The starting design was a 120-residue nanobody modelled against a C-type lectin domain-containing protein from Calyptratae flies, possibly just one domain of that protein.

Target: MTLVAVDTLEKNAALIKILKTQFDDKHFNIWIGGNDLGNNGFFIWYSTGKRFEFTNWSKGNPDHYTELEHCVHYFDRTDFEWNDANCMQKMGFICEENRFLKEMRKNLAVKKNFIDQLFLL

Starting nanobody: QVQLQESGGGLVQAGGSLRLSCAASGSILRDLYMGWYRQAPGKEREQVAGITSDGRTNYADSVKGRFTISRDNDTVYLQMNSLKPEDTAVYYCAALYSSAENPFILFLYWGQGTQVTVSS

Numbering is sequential along each chain and follows no antibody scheme. The nanobody's CDR3 lay along a target strand, with F104, L106 and L108 making backbone hydrogen bonds to the target's F93 and C95. Beside that strand, the binder's L32, Y33, T52 and L96 rested against a target helix carrying I18, T21 and Q22.

Nothing was measured: all structures and effects described here came from structure prediction. Each step tested one binder mutation on the template, meaning the best design up to that point.

## Step 1: L108->Y

L108->Y, in CDR3, was inferior by the score. The leucine had been hydrogen-bonded through its backbone to the target's C95. With tyrosine, the model found no reliable placement for the nanobody, leaving no contacts to interpret.

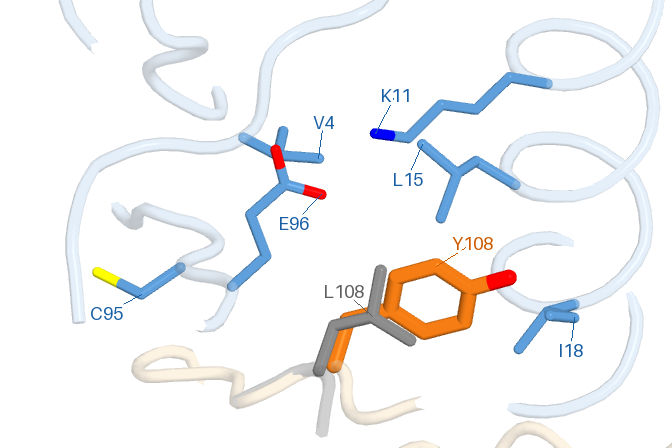
L108->Y near the target's L15, I18 and C95, with the old side chain gray, the new one orange and target residues blue. Throughout, dashed lines are the polar contacts of just the one model drawn; the text goes by what most predictions agree on, which may be fewer bonds.

## Step 2: L108->K

With L108->K, predicted binding was much weaker. The complex again lacked a dependable arrangement, so the fate of the bond to C95 was unclear. A charge may be costly beside this largely nonpolar patch.

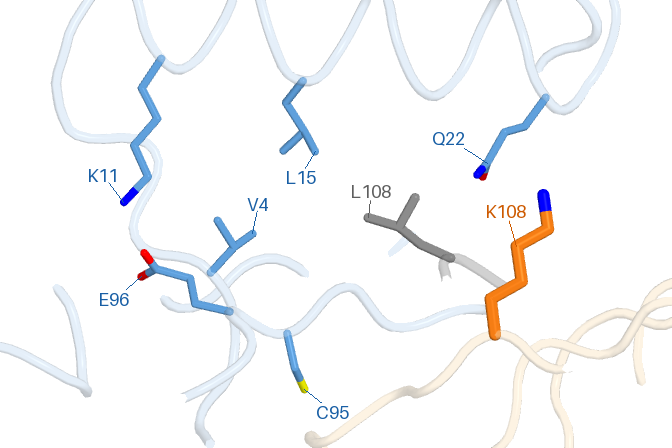
L108->K with the target's K11, L15, C95 and E96.

## Step 3: S99->A

S99->A, in CDR3, had a positive predicted effect and became the template. Neither side chain touched the target consistently, but the binder's L96 gained contact with the target's Q22. Any benefit was probably indirect, perhaps through the loop's shape.

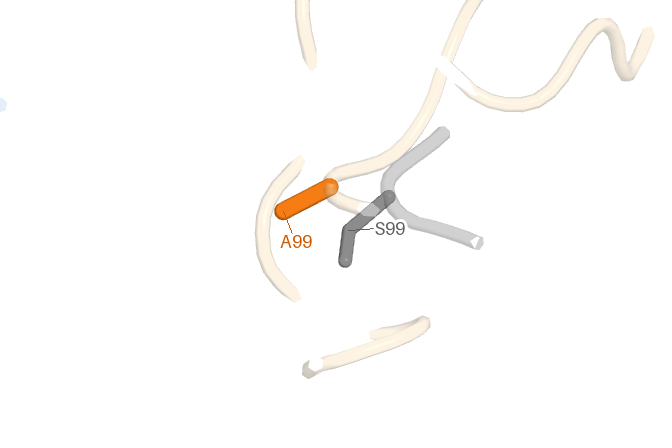
S99->A, with no target residue near enough to draw.

## Step 4: D31->L

D31->L, in CDR1, was superior by the score and was carried forward with A99. This position also made no lasting contact before or after, although the binder's L108 now reached the target's I18. The contacts did not reveal why exchanging a charge for a hydrophobic group helped.

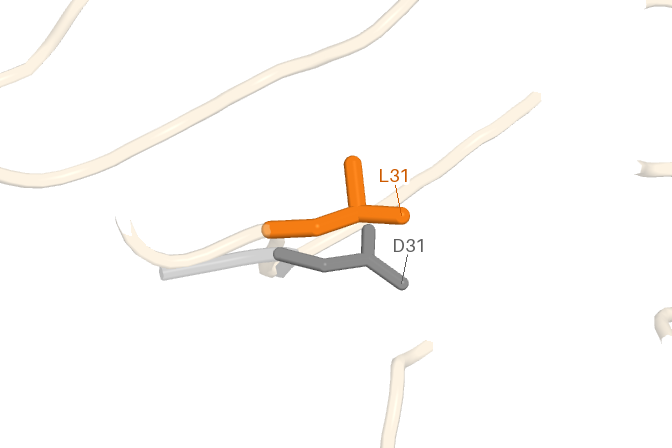
D31->L, with no target residue within drawing range.

## Step 5: T52->Y

The predicted effect of T52->Y, in CDR2, was strongly negative. Threonine had leaned on the target's T21, and tyrosine reached both T21 and I18. However, the binder's Y33 lost T21, Y37 lost I18, and R56 lost its hydrogen bond to the Q22 backbone. The binder's R45 also approached the target's similarly charged R99. The ring apparently won its extra contact by displacing its neighbours.

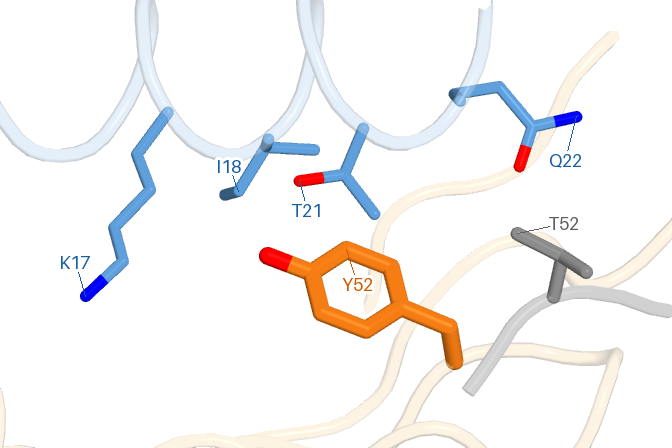
T52->Y beside the target's K17, I18, T21 and Q22.

## Step 6: L106->Y

L106->Y, in CDR3, left predicted binding about the same and was not adopted. Like leucine, tyrosine sat against the target's F23 and I94 and kept the backbone bonds to F93 and C95, while the binder's F104 lost touch with F28. The site seemed to accept a ring without rewarding it.

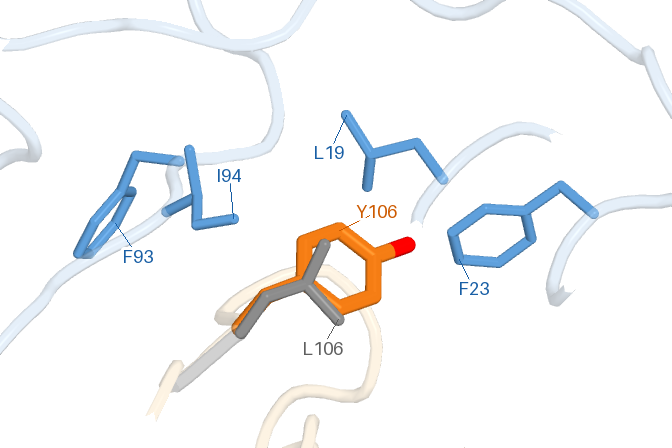
L106->Y among the target's L19, F23, F93 and I94.

## Step 7: Y33->L

Y33->L, in CDR1, was far inferior by the score. Leucine still touched the target's I18 and T21, but the binder's F107 lost C95, and R45 again neared the target's R99. A flat ring may seat the helix better than leucine does, though the local contacts alone did not explain so large a drop.

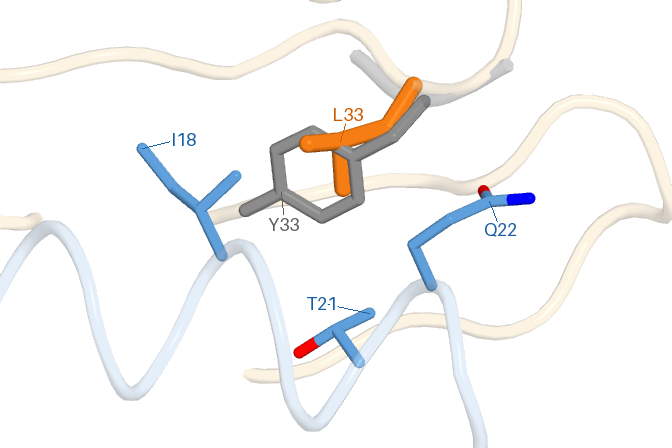
L33 replacing tyrosine (Y33->L) next to the target's I18, T21 and Q22.

## Step 8: L96->I

Predicted binding fell steeply with L96->I, in CDR3. Leucine had packed against the target's I18 and Q22, whereas its isomer gave no trustworthy model of the complex. Isoleucine branches closer to the backbone, which suggests that shape mattered here beyond hydrophobicity.

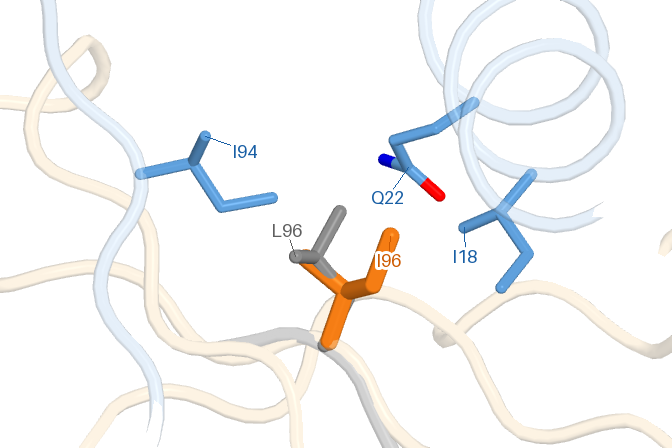
L96->I with the target's I18, Q22 and I94.

## Step 9: L106->A

L106->A had a large negative predicted effect. The backbone bonds to the target's F93 and C95 survived, but the packing against F23 and I94 disappeared. The binder's F104 picked up L19, F23 and I30, perhaps moving toward the vacated space, while R56 and L96 lost Q22 and L108 lost I18. Strand pairing apparently could not compensate for the missing hydrophobic bulk.

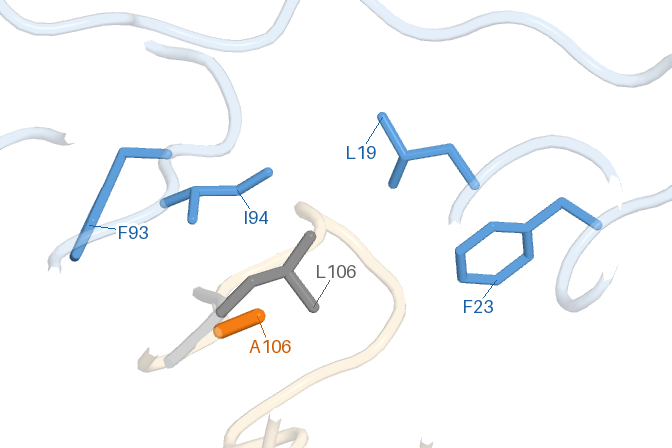
L106->A facing the target's L19, F23, F93 and I94.

## Step 10: L108->Y

L108->Y, now made alongside L31 and A99, was superior by the score and became the template. Tyrosine kept the leucine's contacts with the target's L15 and I18 and its backbone bond to C95, and added I94. The binder's Y33 and T52 gained contact with Q22, and the S53 backbone formed a hydrogen bond to it. In exchange, Y37 lost A14 and I18, and N58 lost a hydrogen bond to T21.

The same mutation had been unfavourable in step 1. The intervening changes may have settled the nanobody so that a ring could fit between helix and strand, but their separate roles were not tested.

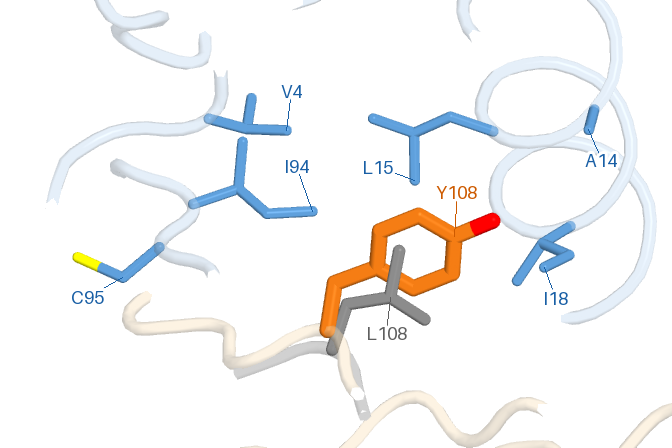
L108->Y among the target's L15, I18, I94 and C95.

## Step 11: L32->S

L32->S, in CDR1, made predicted binding much weaker. Leucine had covered the target's Q22 and F23, while serine offered only a hydrogen bond to Q22. The binder's F104 gained F23, but the newly acquired Q22 contacts of Y33, T52 and the S53 backbone vanished. A polar link seemed a poor substitute for nonpolar cover at the end of the helix.

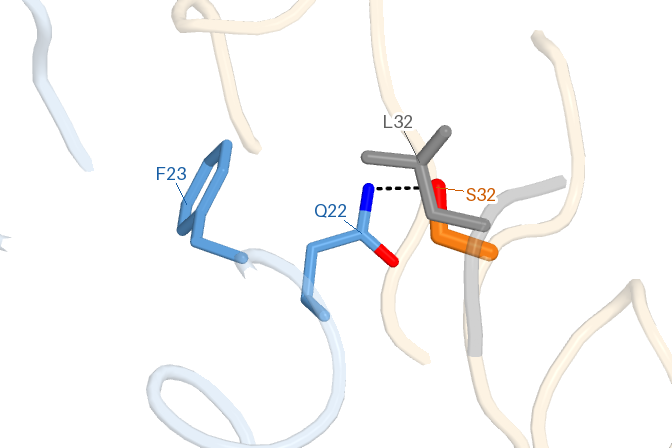
L32->S beside the target's Q22 and F23.

## Step 12: L106->I

By the score, L106->I was far inferior. Leucine had been nestled against the target's F23, F28 and I94, with its backbone paired to the strand, but the isoleucine variant could not be placed with confidence. Since tyrosine had been tolerated on an earlier template and alanine had not, this position probably needs bulk that extends outward, without branching next to the backbone.

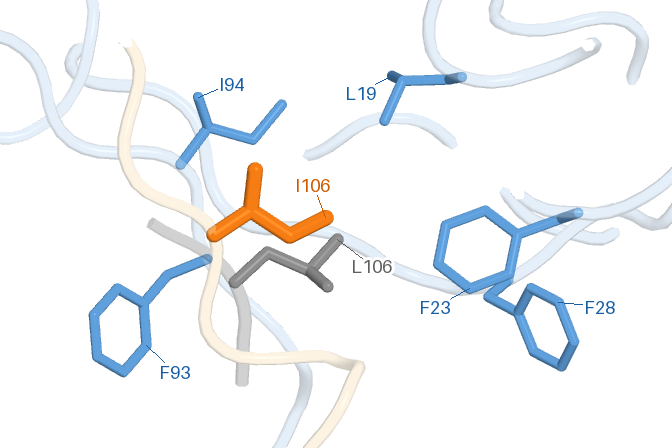
L106->I surrounded by the target's L19, F23, F28, F93 and I94.

## Step 13: F104->W

The predicted effect was negative for F104->W, in CDR3. Tryptophan preserved the contact with the target's F28 and the backbone bond to F93, but the binder's L106 lost F28. The larger ring may have crowded its neighbour without adding anything itself.

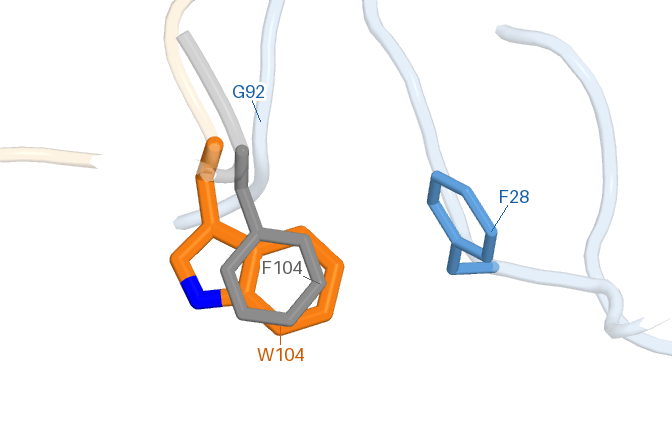
F104->W near the target's F28 and G92.

## Step 14: S53->L

For S53->L, in CDR2, predicted binding was far weaker. Serine had hydrogen-bonded to the target's Q22 through both backbone and side chain. Leucine has no hydroxyl for that role, although the model was too uncertain to show what took its place.

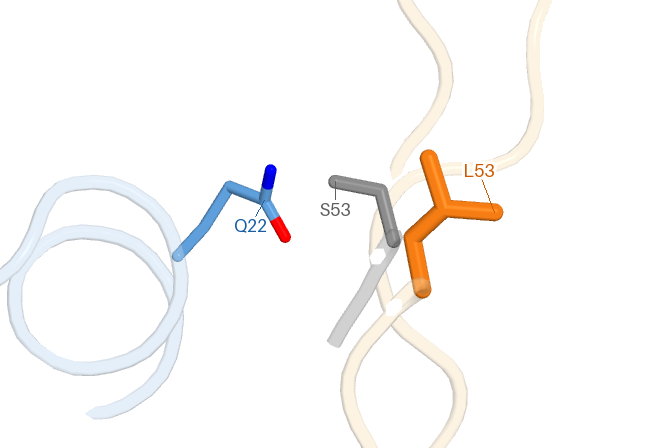
S53->L next to the target's Q22.

## Step 15: S53->Y

S53->Y also had a strongly negative predicted effect. Tyrosine made no persistent contact, so serine's bonds to the target's Q22 were gone. The binder's Y33 and T52 lost Q22 too, and L106 lost F28, while Y37 regained A14. Together with the leucine result, this suggested a need for a small side chain with its hydroxyl close to the backbone.

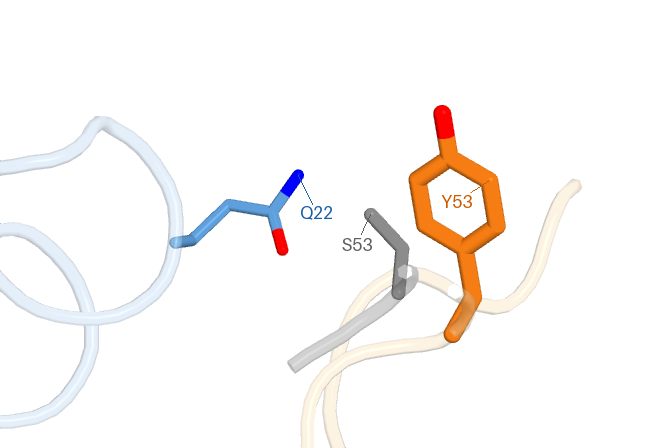
S53->Y with the target's Q22.

## The final design

The best design was the template from step 10, carrying D31->L, S99->A and L108->Y. Its predicted binding was much stronger than that of the start, with moderate confidence in the modelled interface.

Final nanobody: QVQLQESGGGLVQAGGSLRLSCAASGSILRLLYMGWYRQAPGKEREQVAGITSDGRTNYADSVKGRFTISRDNDTVYLQMNSLKPEDTAVYYCAALYSAAENPFILFYYWGQGTQVTVSS

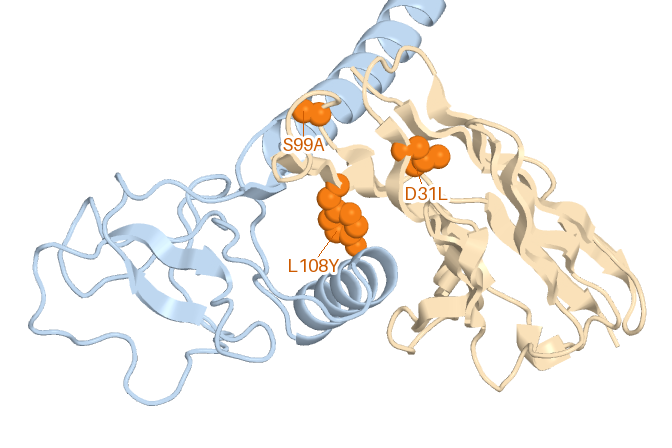
The final complex, with the target pale blue, the binder pale orange and side chains that differ from the start as orange spheres.

## What the target wants

The predictions favoured a CDR3 paired by its backbone with the target's F93 and C95, with phenylalanine at binder position 104 against F28 and leucine at 106 against F23, F28 and I94. Tyrosine at 106 was neutral. Tyrosine at 108, between L15, I18 and I94, was favoured only once L31 and A99 were present, though neither of those contacted the target steadily.

Along the helix, they favoured the binder's L32, Y33 and L96 for packing over the target's I18, T21, Q22 and F23, with compact polar T52 and S53 beside Q22. They disfavoured bulky replacements at 52 and 53, tryptophan at 104, leucine at 33, isoleucine at 96 or 106, small side chains at 32 or 106, and lysine at 108.